Mutating a minibinder against a histidine triad protein

The target is a histidine triad (HIT) protein from Methylococcaceae, or possibly one domain of it: MTTTFQLHPRLKEDCIAIGRFDLCQLLMMNDSQYPWFILVPERADIKEIYQLSKSERHTLTEESSYLAENLATLYEADKMNIAAIGNLVPQLHIHHIVRYQSDKAWPAPVWGRFAAVPYTQQQIIDNIALVQRAVKNIMCTCF

The starting binder is a 65-residue miniprotein: RRIIWAVIFKGDEPNPENPGELLLAVQLFVKDEGSDDFPEPLLPPILAPTEEEAKAIVRAARAAQ

A model of the two together, with the target as the first chain:
Amino acid sequence: MTTTFQLHPRLKEDCIAIGRFDLCQLLMMNDSQYPWFILVPERADIKEIYQLSKSERHTLTEESSYLAENLATLYEADKMNIAAIGNLVPQLHIHHIVRYQSDKAWPAPVWGRFAAVPYTQQQIIDNIALVQRAVKNIMCTCF
Amino acid sequence: RRIIWAVIFKGDEPNPENPGELLLAVQLFVKDEGSDDFPEPLLPPILAPTEEEAKAIVRAARAAQ
């Protein structure tokens, strides 16, 4: 029943907020096994894509496509996995996972395969700097 | 003048104010306004025991510009 957007506590716990686009906040999943980024539309009480307006769904698609293309180039992806899986976290969030044929879970989805391996502090800093160089329309997080 | 980009994340150090938790790391990235350069990290990150204090650090850094 909130009228104000708030990021779900589990996303705050598991991810690092690294920036935002016009509609979505951009998070990095704290799992060094995969380059794994999440878009969260900054709209209150949204659980499903169909709850967004037509213009919001268009914007989401544009931000997701732009992010996916730049991540694929930056990380030299074999494939992007894009998914909206919200059984534990109902707040709408769209995963963008860089996959390699050599990664630990290939060809399976990353869910339920291996426990997360957190980044070191320096790895977080380095990956954020890389993304900032590649994703030119990203804005800093407002605090 | 510089643009201050800030990211807050759980650091590597224990939080003495809240046992079992980690201090937050406030990592600033800076670039000259109007430059084509990319933001560069200003190391080391500044540690804060709470989100409120971490956000205050960011606001203070931006105000000092």

Every structure and every effect on binding described here comes from a prediction model, with no laboratory measurement behind it.

The first mutant combines Trp5Phe and Val58Ile, and the result is a predicted loss. In the starting binder, Trp5 sits on the first strand, hydrogen bonds to the backbone of target Ile18, and lies against target Gln132, Ile138, Met139 and Cys140. Val58, on the binder's helix, touches target Phe143. Phenylalanine lacks the ring NH of tryptophan, and isoleucine adds bulk to the helix, so either could disturb the fit. The mutant cannot be placed reliably on the target, which leaves the cause open.

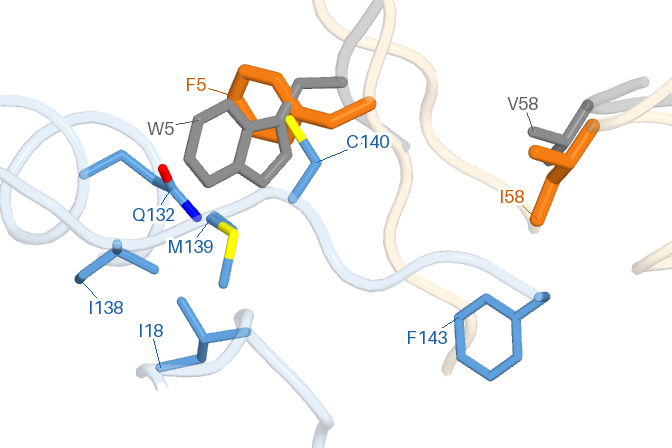
Trp5Phe and Val58Ile near target Ile18, Gln132, Cys140 and Phe143, with old side chains in gray, new ones in orange and target residues in blue. Only one of the repeated predictions is pictured each time, with dashes for its possible hydrogen bonds; the text counts only contacts that most of the models share.

With Trp5Gln alone, the modelled interaction gets weaker. Gln5 hydrogen bonds to target Gln132 and the backbone of target Ile138, but it gives up the bond to Ile18 and the broad contact of the tryptophan ring. Binder Phe29 also loses touch with target Ile125. In this setting, the new polar contacts apparently do not make up for those lost.

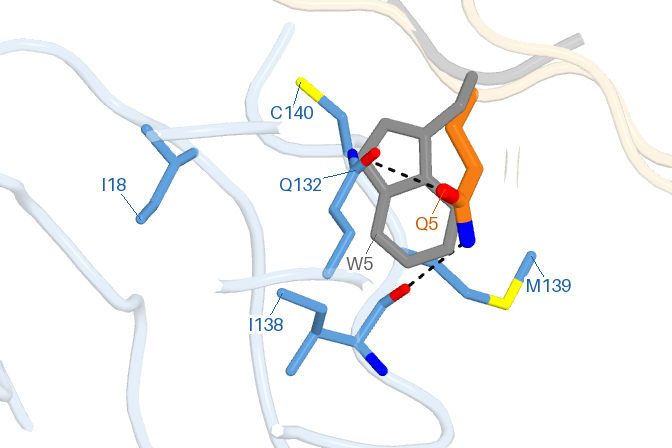
Trp5Gln with target Ile18, Gln132, Ile138, Met139 and Cys140.

Arg62Phe, near the end of the binder's helix, brings a predicted gain. Arg62 only grazes target Cys140 and Thr141, and Phe62 makes no consistent contact with the target, so the contacts do not explain the improvement. An uncharged ring may suit the neighborhood better than a long, charged chain, but that is a guess. This mutant becomes the running best.

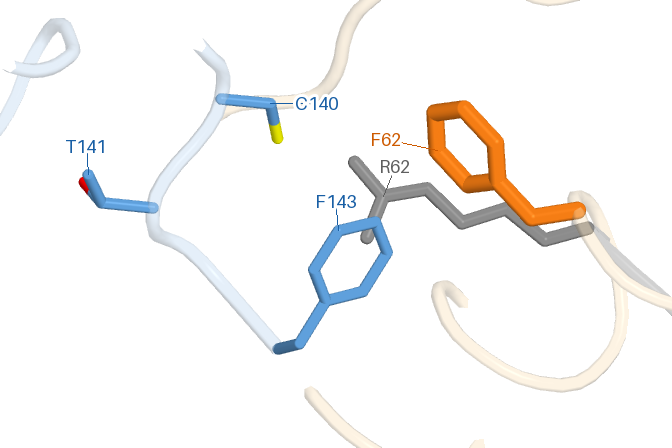
Arg62Phe with target Cys140, Thr141 and Phe143.

Adding Lys10Asn and Phe38Gly is computed to be unfavorable. Binder Lys10, on the first strand, forms a salt bridge with target Glu13, which the shorter, neutral asparagine does not replace. In a binder loop, Phe38 rests against target Arg133, while glycine hardly reaches it. Both contacts fade together, so their shares of the loss are unknown.

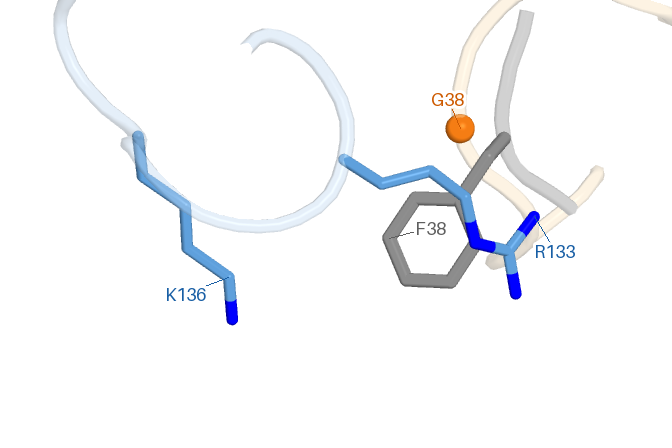
Phe38Gly with target Arg133 and Lys136.

Pro39Lys, one step along that loop, is predicted to be damaging. Binder Pro39 only brushes target Gln132, and the lysine makes similarly faint contact with Gln132 and Arg133. So little changes that the contacts offer no clear explanation. Proline's restraint on the loop may matter, or a positive charge may be unwelcome near the target's arginine.

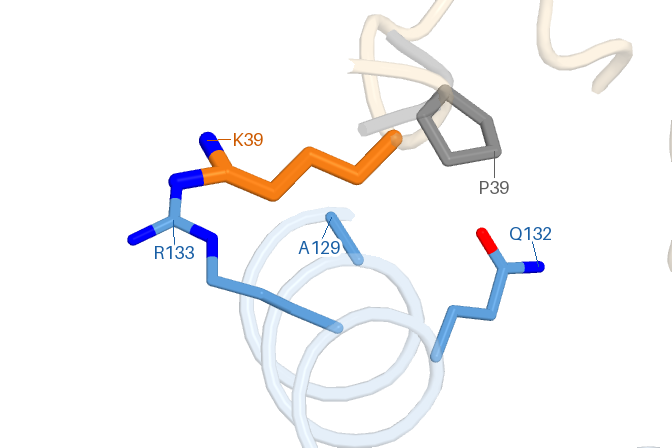
Pro39Lys with target Ala129, Gln132 and Arg133.

Asp12Tyr produces a large predicted loss. Binder Asp12 lies in the loop after the first strand, where it sits against target Gln121 and hydrogen bonds to it through its own backbone. Tyrosine has the same backbone atoms, yet the mutant has no dependable placement on the target. One possibility is that the small aspartate supports a loop shape that a bulky, hydrophobic side chain cannot keep.

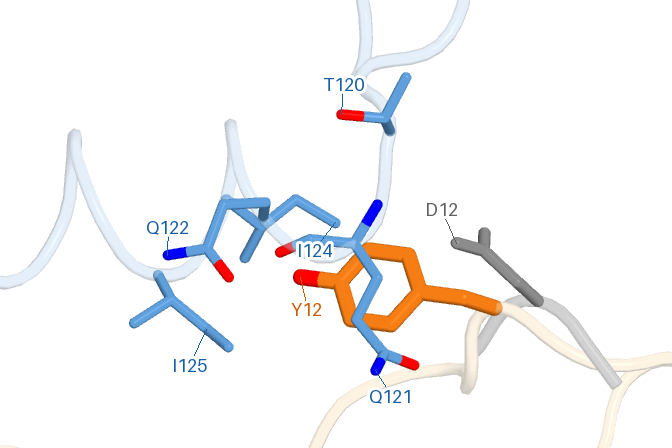
Asp12Tyr, laid onto the earlier design's pose, with target Thr120, Gln121, Gln122, Ile124 and Ile125.

Trp5Ile together with Gln27Tyr is computed to be strongly unfavorable. Isoleucine cannot offer the side-chain hydrogen bond that binder Trp5 can make to the backbone of target Ile18. On the binder's second strand, Gln27 lies against target Ile125, where a tyrosine ring would need more room. The predicted complex is too uncertain to show whether either change is the problem.

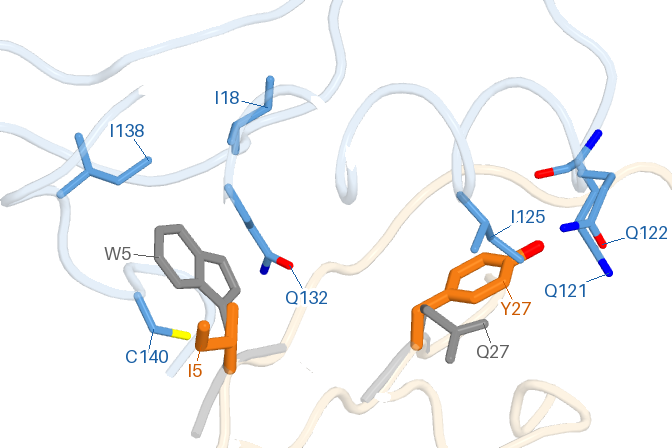
Trp5Ile and Gln27Tyr, laid onto the earlier design's pose, with target Ile18, Ile125, Gln132, Ile138 and Cys140.

When Trp5Met is paired with Val7Ala, the modelled interaction gets much weaker. Of the tryptophan's partners, Met5 keeps only target Gln132, and the bond to the Ile18 backbone is gone. Binder Val7 touches both Ile18 and Ile128 on the target, whereas alanine reaches only Ile128. The rest of the interface shifts: binder Phe9 meets target Ile128, Phe38 meets Leu130, Asp36 forms a salt bridge with Lys136, and Phe29 leaves Gln132. Both mutated positions let go of Ile18, which plausibly loosens the first strand more than the new contacts can offset.

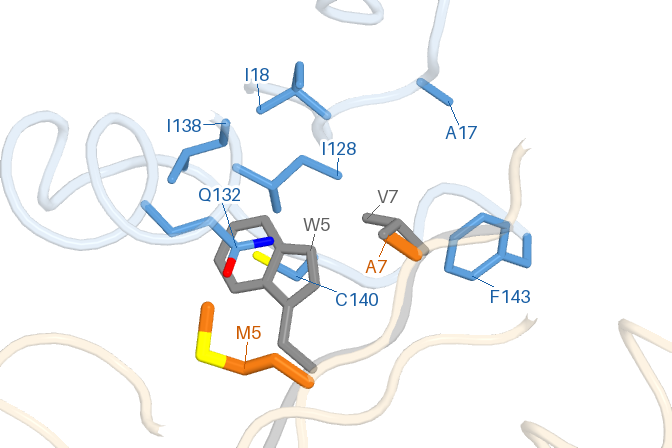
Trp5Met and Val7Ala with target Ile18, Ile128, Gln132, Ile138 and Cys140.

The triple mutant Trp5Tyr, Lys10Tyr and Pro45Ser gives a large predicted loss. It alters the binder's hydrogen bond donor at target Ile18, removes the charge that pairs with target Glu13, and replaces a loop proline that leans on target Ile125. No trustworthy binding arrangement emerges, and with such separate sites changed at once, no single mutation can be blamed.

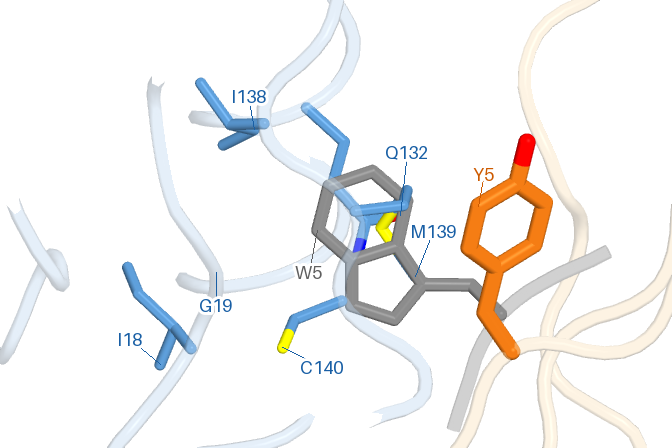
Trp5Tyr with target Ile18, Gly19, Gln132, Ile138, Met139 and Cys140.

Ala6Glu is predicted to be severely damaging. In the running best, binder Ala6 sits on the first strand and just skims target Cys140. The mutant's position on the target is unresolved, so any reason is tentative, but a longer, charged side chain may not fit beside the target's largely nonpolar tail. A residue can contribute little contact and still be hard to replace.

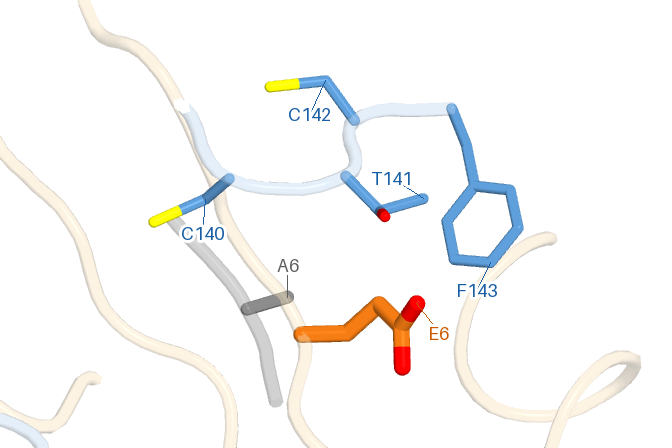
Ala6Glu with target Cys140, Thr141, Cys142 and Phe143.

For Phe38Asp with Val58Met, the outcome is a large predicted loss. Binder Asp38 stays against target Arg133 and adds a salt bridge to it, while Met58 keeps the contact with target Phe143. Binder Asp36, Pro39 and Phe62 also pick up target Lys136, Arg133 and Cys142, respectively, although Phe9 loses Ile125. These mostly attractive changes do not account for the result, and they show that new salt bridges are no guarantee of a better design.

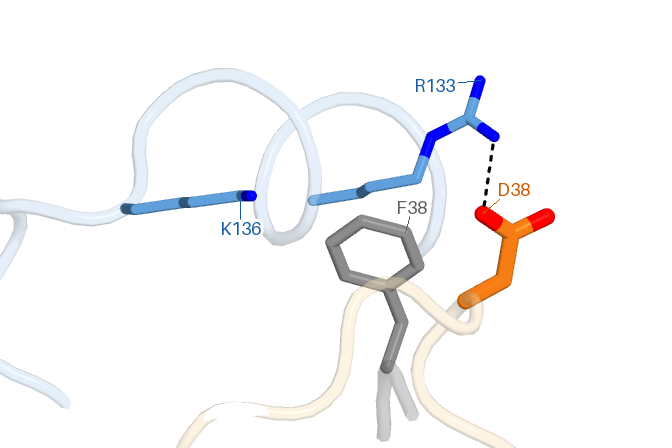
Phe38Asp with target Arg133 and Lys136.

Combining Asp12Leu and Lys55Arg makes the modelled interaction far weaker. Leucine puts a hydrophobic group in the binder loop that meets target Gln121. Arginine keeps the charge of binder Lys55, a helix residue lying against target Phe143, but has a broader tip. The mutant finds no convincing placement. That echoes Asp12Tyr and suggests trouble at position 12, though Arg55 may contribute too.

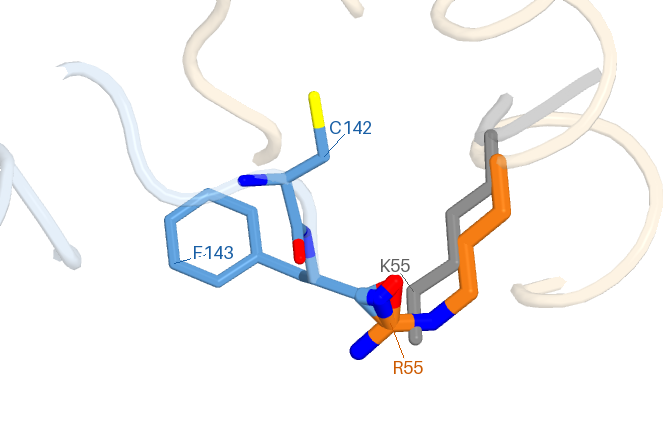
Lys55Arg with target Cys142 and Phe143.

Pro45Met is computed to be unfavorable. Binder Pro45 rests on target Ile125, while the methionine contacts target Gln121 instead. Binder Asp12 gains a hydrogen bond to Gln121, but Phe9 loses target Ile125 and Phe29 loses target Ala129. The compact, rigid proline seems to help seat the binder's nonpolar residues along this target helix.

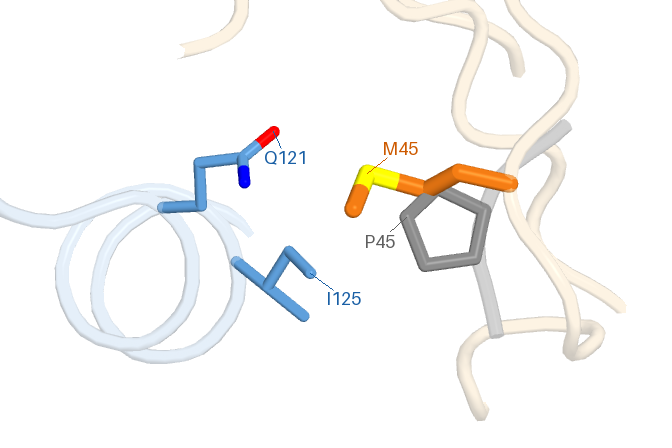
Pro45Met with target Gln121 and Ile125.

Phe38Lys, Leu43Lys and Phe62Ile together lead to a large predicted loss. Binder Lys38 still touches target Arg133, but now brings a like charge close to it. In the loop, Lys43 trades the leucine's contact with target Ile125 for a hydrogen bond to target Gln122. Ile62 reaches target Phe143 as binder Lys55 loses it. Charge repulsion and less cover for Ile125 are both plausible costs, though neither is tested alone.

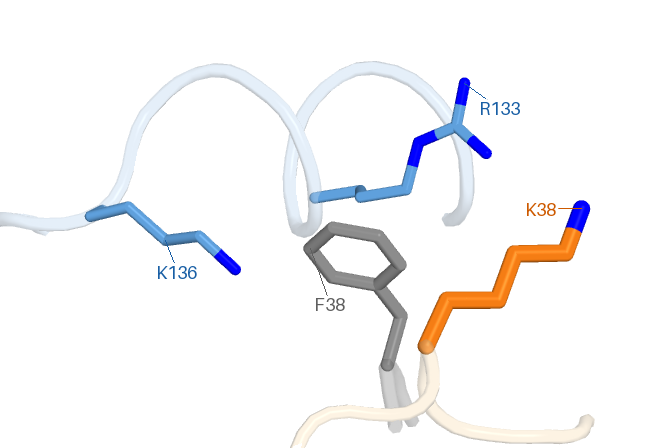
Phe38Lys with target Arg133 and Lys136.

With Glu51Gln, the modelled interaction weakens. Glu51, on the binder's helix, forms a salt bridge with target Lys12, and glutamine holds no lasting contact there. Because the two side chains are nearly the same size and shape, this is good evidence that the negative charge is what matters.

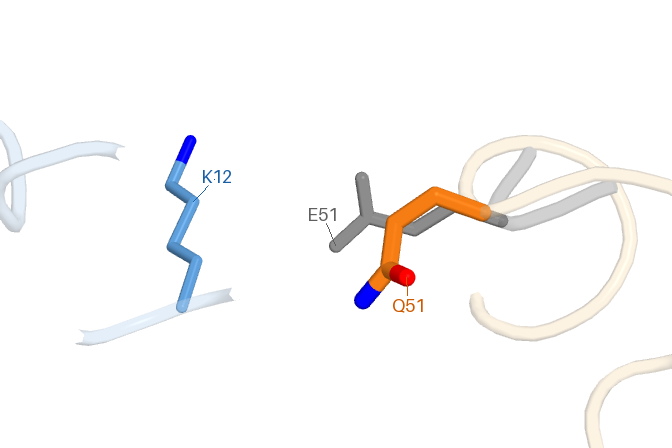
Glu51Gln with target Lys12.

Trp5Gln with Leu22Arg is predicted to be advantageous. This time binder Gln5 preserves the hydrogen bond to the backbone of target Ile18 and touches target Cys140, despite covering less surface than tryptophan. Position 22, in a binder loop, has no regular target contact as either leucine or arginine. Trp5Gln alone gave a predicted loss and lacked the Ile18 bond, so keeping that bond may be part of the difference. However, this mutant also carries Arg22 and Phe62, and the credit cannot be assigned. Both new mutations join the running best.

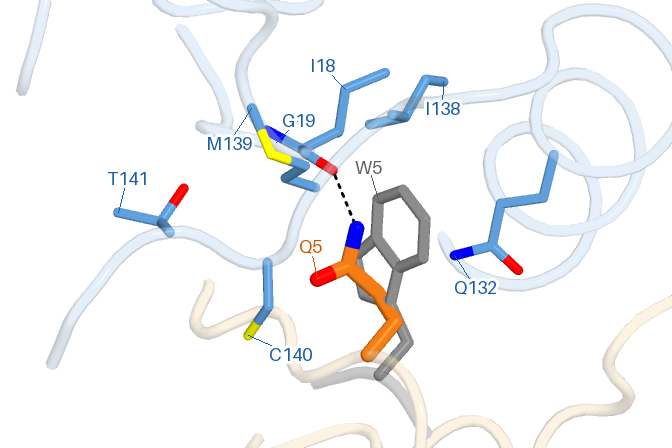
Trp5Gln with target Ile18, Gly19, Gln132, Ile138, Met139 and Cys140.

The combination of Lys10Arg, Phe38Ile and Glu51Ile is computed to be highly unfavorable. Binder Arg10 retains a positive charge but fails to keep the salt bridge with target Glu13, and Ile51 cannot keep the one with target Lys12. Ile38 spreads across target Ala129, Leu130 and Arg133, while binder Phe29, Asp36 and Pro39 gain contacts with target Ile125, Lys136 and Arg133, respectively. Meanwhile, Gln5 loses its bond to the Ile18 backbone. The extra contact around the target helix appears to be poor compensation for these polar anchors.

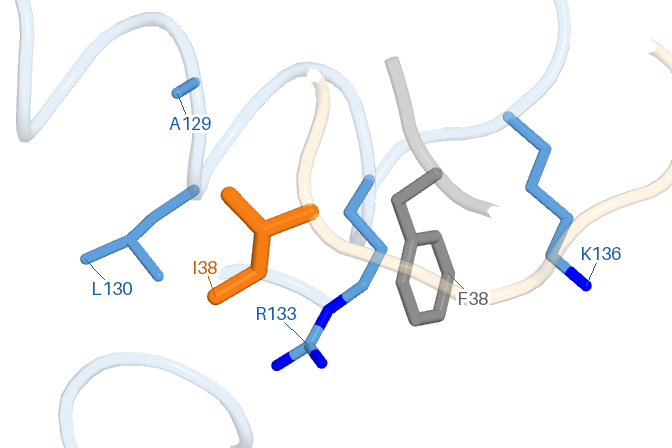
Phe38Ile with target Ala129, Leu130, Arg133 and Lys136.

Gln27Leu, Phe38Ala and Leu43Glu together yield a predicted gain. Binder Leu27 keeps the contact with target Ile125, now with a fully nonpolar side chain, and Ala38 still touches target Arg133 without a ring. Glu43 hydrogen bonds to target Gln122 while staying against Ile125, a contact that Lys43 gave up. Binder Gln5 also gains a hydrogen bond to the backbone of target Met139, and Pro41 reaches target Ala129. The set probably matches the mixed polar and nonpolar face of the target helix better, though no one mutation is isolated. All three are kept.

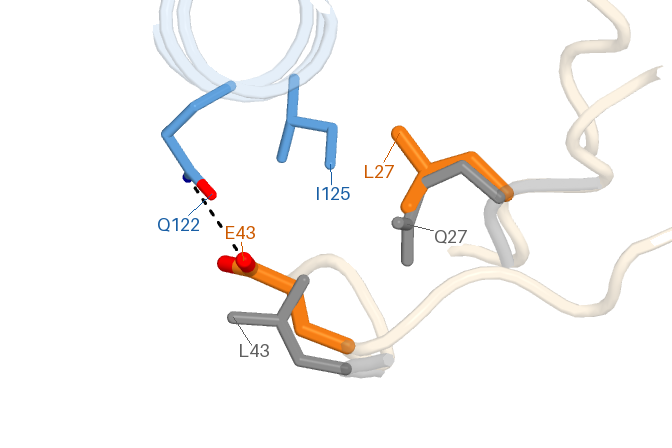
Leu43Glu and Gln27Leu with target Gln122 and Ile125.

That mutant is the best overall, carrying Trp5Gln, Leu22Arg, Gln27Leu, Phe38Ala, Leu43Glu and Arg62Phe. It shows a large predicted gain over the starting binder, and its interface is modelled with confidence.

Its sequence is: RRIIQAVIFKGDEPNPENPGERLLAVLLFVKDEGSDDAPEPLEPPILAPTEEEAKAIVRAAFAAQ

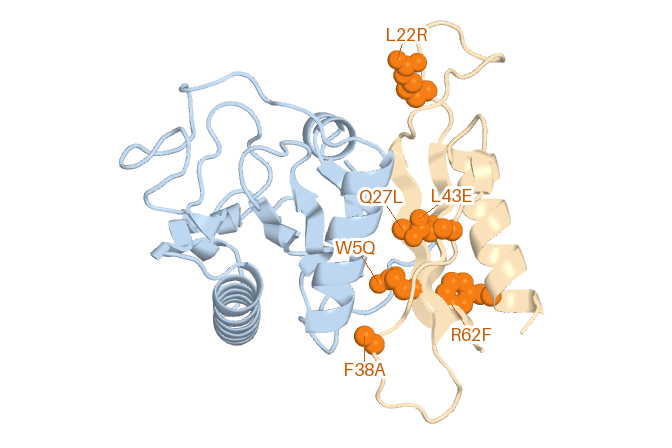
The whole final complex, with the target in pale blue, the binder in pale orange and side chains that differ from the start as orange spheres.

Against this target, the predictions favor a first strand held by both hydrogen bonds and nonpolar contact. Binder position 5 does best with a side chain that can donate a hydrogen bond to the backbone of target Ile18, either tryptophan or, in the right setting, glutamine. Binder Val7 and Phe9 cover target Ile16, Ile18, Ile124 and Ile128. Along the target helix, Ile125 and Ala129 are met by nonpolar side chains at binder positions 27, 29, 41 and 45, while Glu43 touches Ile125 and bonds to Gln122. Target Phe143 is surrounded by binder Ile8, Lys55, Val58 and Arg59, and binder Phe62 ends up against target Cys140.

The predictions also favor matched charges: binder Glu51 with target Lys12, which has the clearest support, and binder Lys10 with target Glu13. In the final design, binder Glu40 pairs with target Arg133, and alanine is enough at nearby position 38. They favor keeping Ala6, Asp12 and the prolines at 39 and 45. What they disfavor is a long acidic side chain at position 6, hydrophobic bulk at 12, lysine near target Arg133, and new contacts that come at the expense of the Ile18 backbone bond or the salt bridges to Lys12 and Glu13.